A tyrosine sits in the middle of this site on ZapA, a cell division protein from Granulicatella, where an exposed strand meets a helical surface. The starting design is a 72-residue minibinder.

Target: MSQKKQRYRANIAGKTYTILGTKSHQHMHSVIKLLNEQWNELSEVAKECSNEEKAILLAINAVSLQLEKQEQLMMLEEENQQLKKNVPHHRGSKRQSIALERKEQFEKQFAEQEDLWRK

Starting binder: QLPTLTINAHWERFKDEDDDDDDDELPLWLVASGTITNPDGTVVDGDTWYVRADDGEGDLLMQLLIAILLLQ

In silico complex, binder last:
């Protein structure tokens, strides 16, 4: 309770929601605008999808992007540590193997999350 | 190893400070947060978000989608 919550009222897919959080109004406005753009684009491309299916698809995409960005952050932090040693970063097959292994593990975790959804 | 995302969510009934509706029924909020755990064990905690549908009808999937997007 030590942080003051900001109140944001949003129209999303034709309904009104109230959101409380600690981010700026500018940040929240950008998020809601993006969500509505994605919702509208998906509705145009997949006219036969239910609202439930569209919400699930957008949620999957958002979580996938979040995890991809976290993985990219970790890889950049590793490269930064190698550069601090003042040693050229090597590009051997080991690094390619690590990236492939991480991709396979991500796909497995994603499939496990999908099972949790099936209720 | 890959990073993981844990989403914590629960329902809560409360009246926020700017809500002057005198109805006896408290609004129903989805309260959500996300935690990323890196393979080295470090943890990145996100903010807690509160999402309510203003028409009084719960819309779990849309409220959850909104919360997920806010975690980014």
């Amino acid at each position: 309770m030590s942080q003051k919550k900001q109140r944001y009222r949003a129209n999303i897919a034709g309904k009104t929601y109230t959101i409380l959080g600690t981010k700026s109004h500018q940040h929240m406005h950008s998020v809601i605008k993006l969500l509505n753009e994605q919702w509208n684009e998906l509705s145009e491309v997949a006219k036969e999808c239910s609202n439930e299916e569209k919400a699930i698809l957008l949620a999957i995409n958002a979580v996938s992007l979040q995890l991809e960005k976290q993985e990219q952050l970790m890889m950049l932090e590793e490269e930064n540590q190698q550069l601090k040693k003042n040693v050229p970063h090597h590009r051997g097959s080991k690094r390619q193997s690590i990236a492939l292994e991480r991709k396979e593990q991500f796909e497995k975790q994603f499939a496990e999350q999908e099972d949790l959804w099936r209720k | 190893q890959l990073p993981t995302l844990t989403i914590n969510a629960h329902w809560e009934r409360f009246k926020d400070e700017d809500d002057d509706d005198d109805d006896d029924e408290l609004p129903l909020w989805l309260v959500a947060s996300g935690t990323i755990t890196n393979p080295d064990g470090t943890v990145v905690d996100g903010d807690t978000w509160y999402v309510r549908a203003d028409d009084g009808e719960g819309d779990l999937l849309m409220q959850l989608l909104i919360a997920i997007l806010l975690l980014q």

The tyrosine is ZapA's Y17. The binder pairs its fourth strand with the strand carrying it, lays its helix alongside, and reaches target Q66 through M74 with its N-terminal region and second strand. All structures here are computed, and every effect comes from a model's assessment of the interface rather than a measurement. Each step modifies the incumbent, the best design so far.

## Step 1: R52D/D54N

R52D/D54N renders the binder less potent in the prediction. On the fourth strand, D52 keeps the backbone pairing with target T18 but loses arginine's additional hydrogen bond. In the following loop, N54 gives up aspartate's salt bridge to target R9 and its hold on T16, Y17 and T18. Salt bridges to target K15 also vanish, suggesting that the loop has loosened.

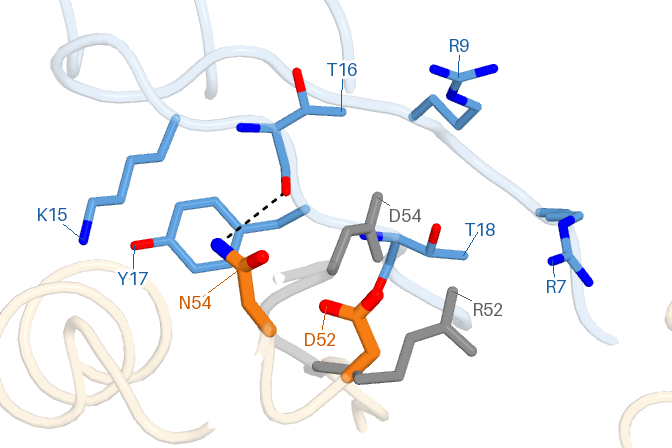
R52D/D54N with old side chains gray, new ones orange, and target R7, R9 and K15 through T18 blue. The close-ups each come from a single predicted structure, whose polar contacts are dashed; the text follows the consensus of the predictions, so the two can differ.

## Step 2: I36H/N38Y

When introduced into this binder, I36H/N38Y has essentially no effect on predicted binding. On the second strand, I36 rests against target Q66 and Q70, and N38 hydrogen-bonds to that same Q70. Their replacements only graze these glutamines, so this edge appears to tolerate some loss of contact.

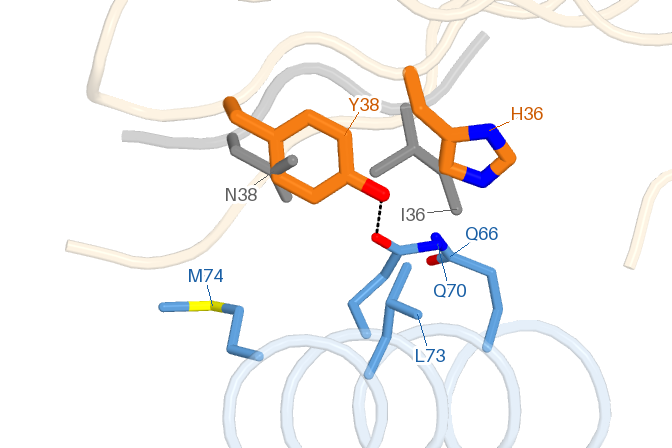
I36H/N38Y beside target Q66, Q70, L73 and M74.

## Step 3: L2P/R52K

All told, the L2P/R52K variant is expected to bind about the same. Near the N-terminus, proline loses most of leucine's contact with target E71. K52 keeps the backbone pairing with target T18 and the positive charge near target R7. Arginine's extra hydrogen bond seems dispensable.

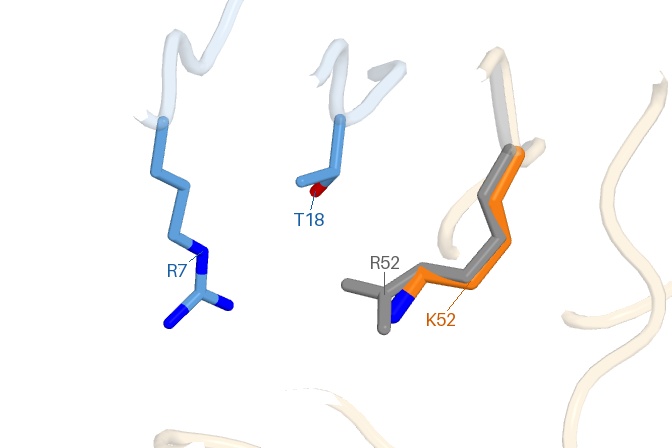
R52K beside target R7 and T18.

## Step 4: D59I/L65E

If D59I/L65E is tested, it should come out behind the incumbent. Loop residue D59 trades a salt bridge to target K15 and a hydrogen bond to target Y17 for simple contact with the lysine. In the helix, E65 still meets target L58 and A59 but loses L35 and A55. Placing charge on that nonpolar patch is plausibly costly, though either substitution could be responsible.

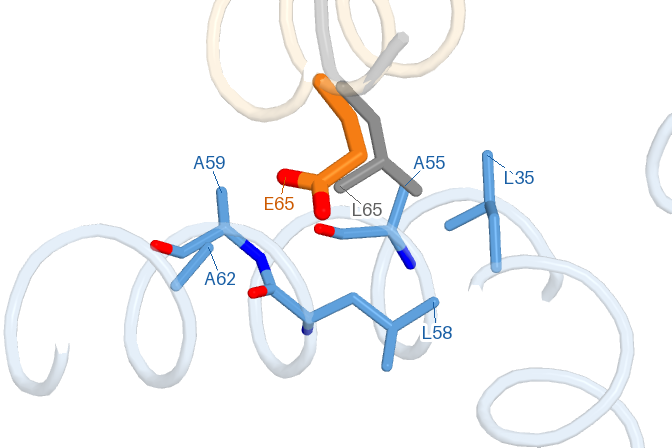
L65E among target L35, A55, L58, A59 and A62.

## Step 5: A53W/D54K

Carrying A53W/D54K, the binder forms a weaker modelled interaction than the incumbent. W53, ending the fourth strand, touches target K15 as well as Y17. K54 retains only the backbone bond to target T16 and puts a positive charge where aspartate pairs with target R9. Repulsion and added bulk may both contribute.

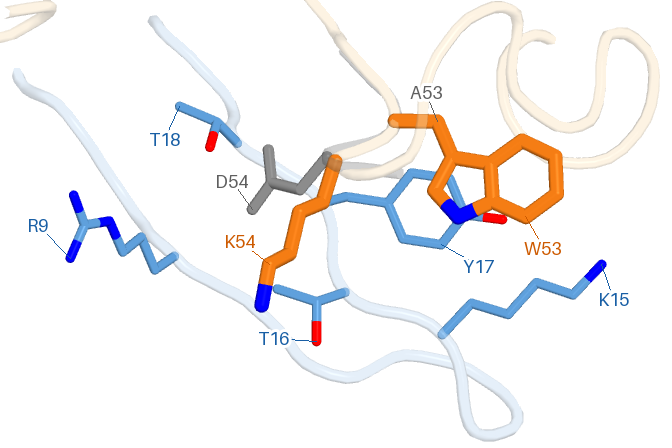
A53W/D54K beside target R9 and K15 through T18.

## Step 6: Y50M/D59Q

Y50M/D59Q leaves predicted binding about unchanged. M50 loses tyrosine's contact with target K5 but preserves both packing and strand pairing with target L20. Q59 only brushes target K15 and Y17, so aspartate's polar bonds look optional. That casts more suspicion on L65E in step 4.

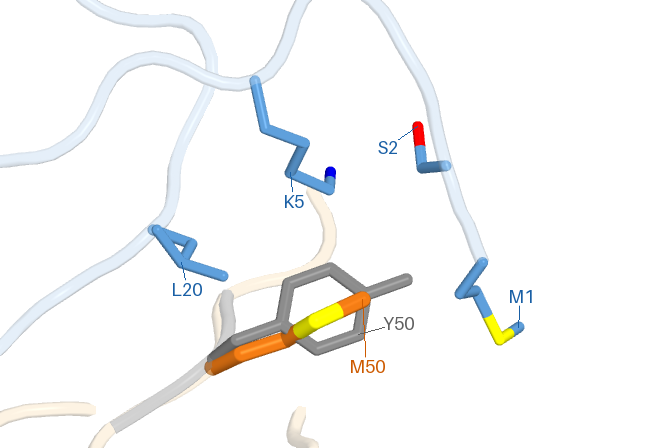
Y50M beside target M1, S2, K5 and L20.

## Step 7: P3F/P39M

P3F/P39M makes the binder less potent, according to the model. F3 covers the same target residues as proline, Q70, E71 and M74. M39 loses hold of target M74, and the neighbouring binder N38 loses its hydrogen bond. These loop prolines may help by fixing the backbone's shape.

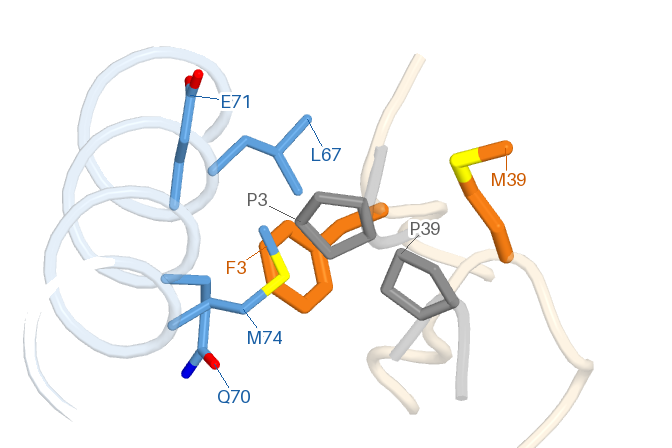
P3F/P39M beside target L67, Q70, E71 and M74.

## Step 8: L61P/L69V

Introducing L61P/L69V improves predicted binding, and this variant becomes the incumbent. P61 meets target E52 just as leucine does, while V69 reduces leucine's packing against target L35 and A62 to a light touch. The contacts do not explain the gain. Proline often suits the start of a helix, which may apply at 61.

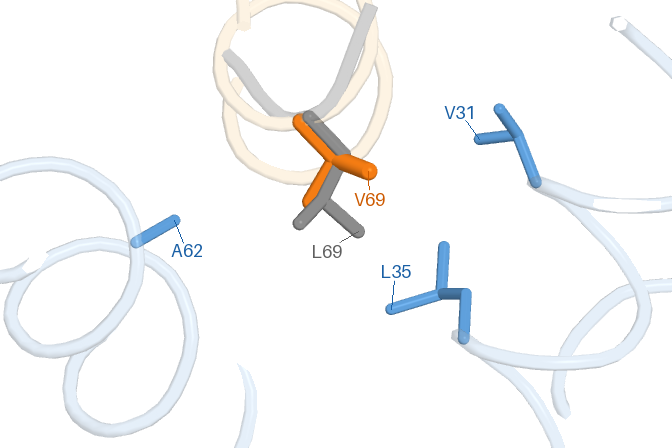
L69V facing target V31, L35 and A62.

## Step 9: N38A/P61I

Overall, the N38A/P61I variant is computed to bind more weakly. A38 loses asparagine's contacts with target Q70 and M74, and binder I36 also comes away from that helix. I61 still touches target E52. Either the loosened second strand or the missing proline could account for the drop.

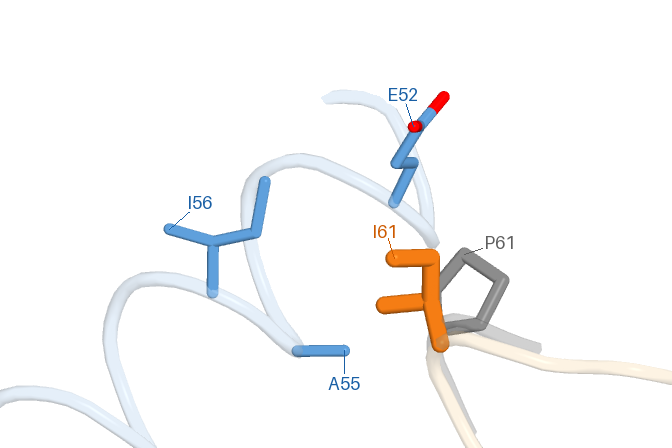
P61I beside target E52, A55 and I56.

## Step 10: L65A

Put to the test, L65A should come out level with the incumbent. Leucine spans target L35, W39, A55, L58 and A59, whereas alanine reaches only A55. Alanine's strong preference for helices may offset the lost packing.

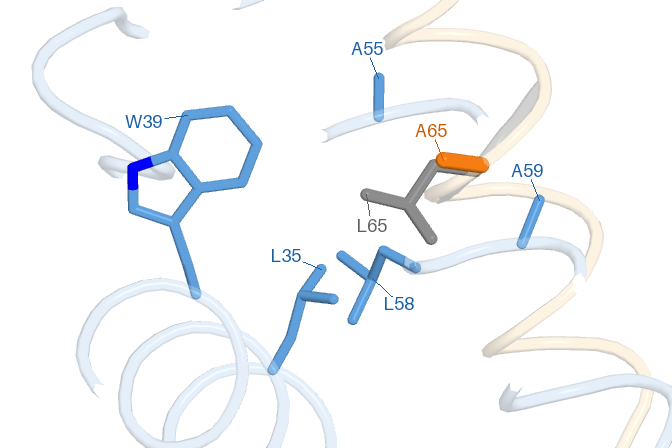
L65A facing target L35, W39, A55, L58 and A59.

## Step 11: L65V

With L65V, the predicted interaction is weaker than the incumbent's. Valine loses target L35 and W39 but keeps A55, L58 and A59. It touches more than alanine yet fares worse, so contact alone cannot be the reason. A likelier one is that its β-branched side chain fits the helix poorly here.

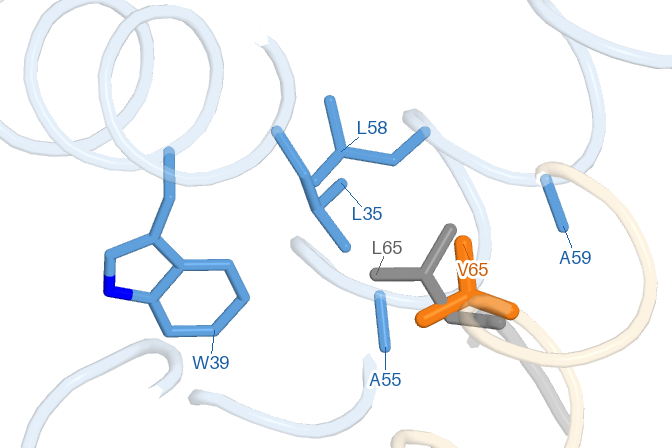
L65V facing target L35, W39, A55, L58 and A59.

## Step 12: D45P/L71M

D45P/L71M strengthens predicted binding, and both substitutions carry forward. Position 45, on the third strand, has no stable contact with ZapA before or after. Helix position 71 merely skims target Q66 as either residue. No new contact accounts for the improvement, which might arise within the binder's own fold.

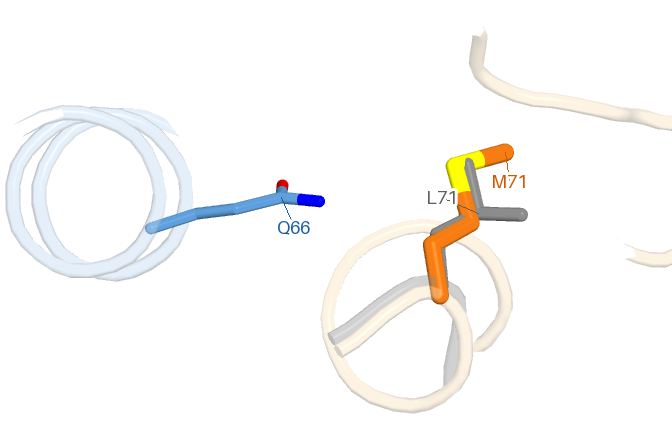
L71M near target Q66.

## Step 13: A53T/I66Y

A53T/I66Y renders the binder far less potent in the model. T53 stays against target Y17. In the helix, I66 nestles among target I12, Y17 and I19, and tyrosine extends further to A10 and L35. Binder R52 and D54 meanwhile lose contacts with the target strand. Overfilling is a reasonable inference, although A53T may share the blame.

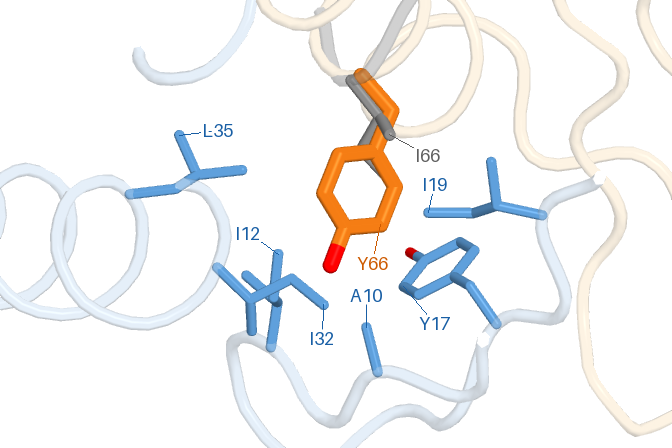
I66Y among target A10, I12, Y17, I19, I32 and L35.

## Step 14: V51A/D54E

In this binder, V51A/D54E severely impairs predicted binding. On the fourth strand, alanine hardly reaches target I19, which valine covers. E54 keeps the links to target R9 and T16 but loses those to Y17 and T18. Nonpolar packing and hydrogen bonding both thin out, and this step cannot separate them.

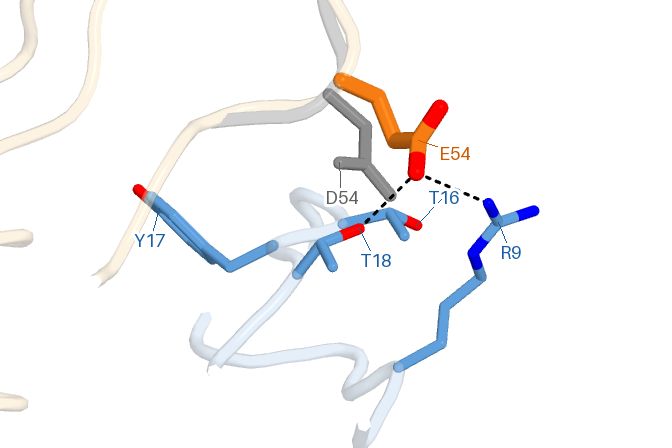
D54E beside target R9, T16, Y17 and T18.

## Step 15: V69M

All told, the V69M variant is predicted to bind more strongly, and it becomes the incumbent. Where valine only skirts target V31, L35 and A62, methionine settles against L34 and L35. Its long, flexible side chain apparently bridges the gap between the helices. Elsewhere, binder M62 gains target I12, and binder D47 exchanges a hydrogen bond to target T22 for a salt bridge to K23.

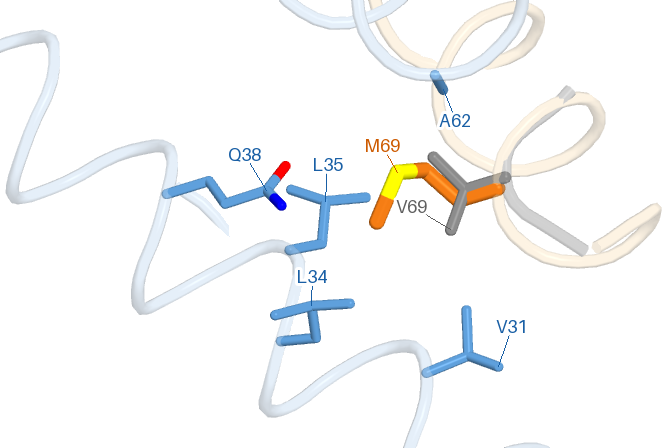
V69M among target V31, L34, L35, Q38 and A62.

## Step 16: R52P/L65D

If tested, R52P/L65D should fall far behind the incumbent. The model cannot place this variant reliably, so any explanation rests on chemistry. Proline lacks the amide hydrogen used in strand pairing, threatening the bond R52 makes with target T18. Aspartate brings charge to the nonpolar patch that binder L65 occupies.

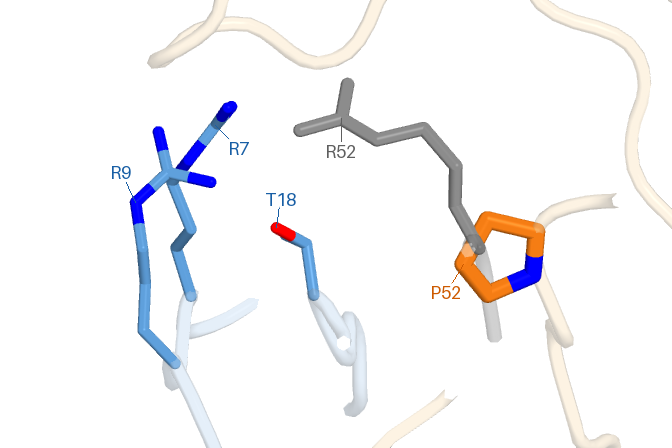
R52P, laid onto the earlier design's pose, beside target R7, R9 and T18.

## Step 17: I66V/Q72P

Carrying I66V/Q72P, the binder forms a far weaker modelled interaction. V66 keeps target I19 but loses I12 and Y17. At the C-terminus, proline removes glutamine's hydrogen bond to the backbone of target A62. Together with step 13, this suggests a tight size requirement at binder position 66, though neither step isolates it.

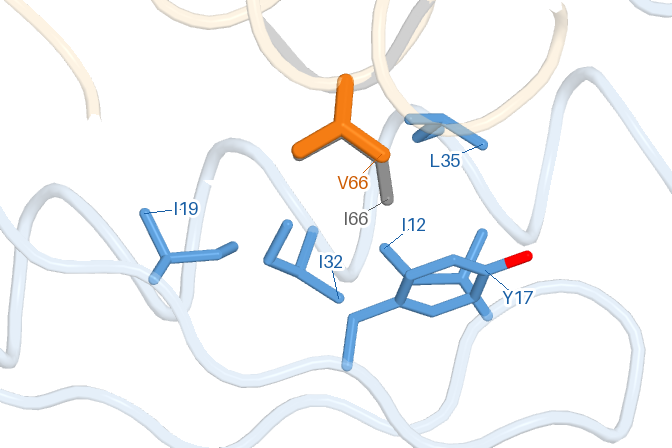
I66V among target I12, Y17, I19, I32 and L35.

## Step 18: N38Q/L65N

N38Q/L65N greatly weakens predicted binding. Q38 still touches target M74 but drops the hydrogen bond to Q70. N65 loses target L35 while gaining a hydrogen bond to the backbone of A59. Since step 2 tolerates losing the bond from binder N38, the polar amide on a nonpolar patch is the likelier problem.

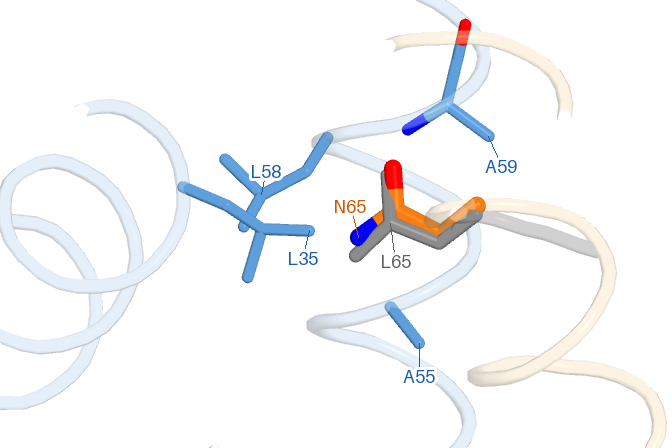
L65N facing target L35, A55, L58 and A59.

## Step 19: I36V/D54E

I36V/D54E renders the binder neither more nor less potent in the prediction. V36 keeps target Q70 and loses Q66. E54 holds target T16 but gives up R9, Y17 and T18. Glutamate is tolerated here, which points toward V51A as the main liability in step 14, although the backgrounds differ.

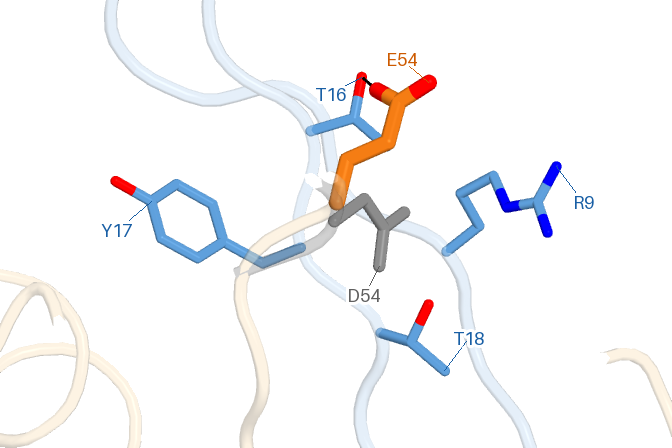
D54E beside target R9, T16, Y17 and T18.

## What ZapA wants from a binder

The best design comes from step 15. It carries D45P/L61P/L69M/L71M relative to the start and is predicted to bind far better, with a confidently modelled interface.

Final binder: QLPTLTINAHWERFKDEDDDDDDDELPLWLVASGTITNPDGTVVPGDTWYVRADDGEGDLPMQLLIAIMLMQ

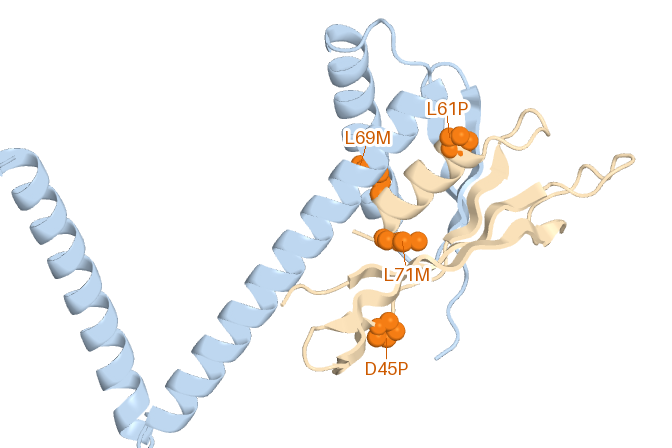
The final complex, with ZapA pale blue, the binder pale orange and side chains that differ from the start as orange spheres.

The predictions favor backbone pairing from binder positions 50, 52 and 54 to target L20, T18 and T16. Along that stretch, they support valine at 51 against target I19 and an acidic residue at 54, while methionine at 50 and lysine at 52 are tolerated.

On the binder helix, they favor nonpolar side chains of suitable shape: isoleucine at 66 against target I12, Y17 and I19, leucine or alanine at 65, and methionine at 69 against target L34 and L35. That methionine's advantage over valine is the only gain traced to a single substitution. Binder P45, P61 and M71 are worth keeping, though each arrives as part of a pair.

The predictions argue against valine at binder position 65. From paired substitutions, they also discourage polar or charged residues there, resizing 66, shrinking 51, proline at 52 or 72, asparagine or lysine at 54, and replacing the prolines at 3 and 39 together.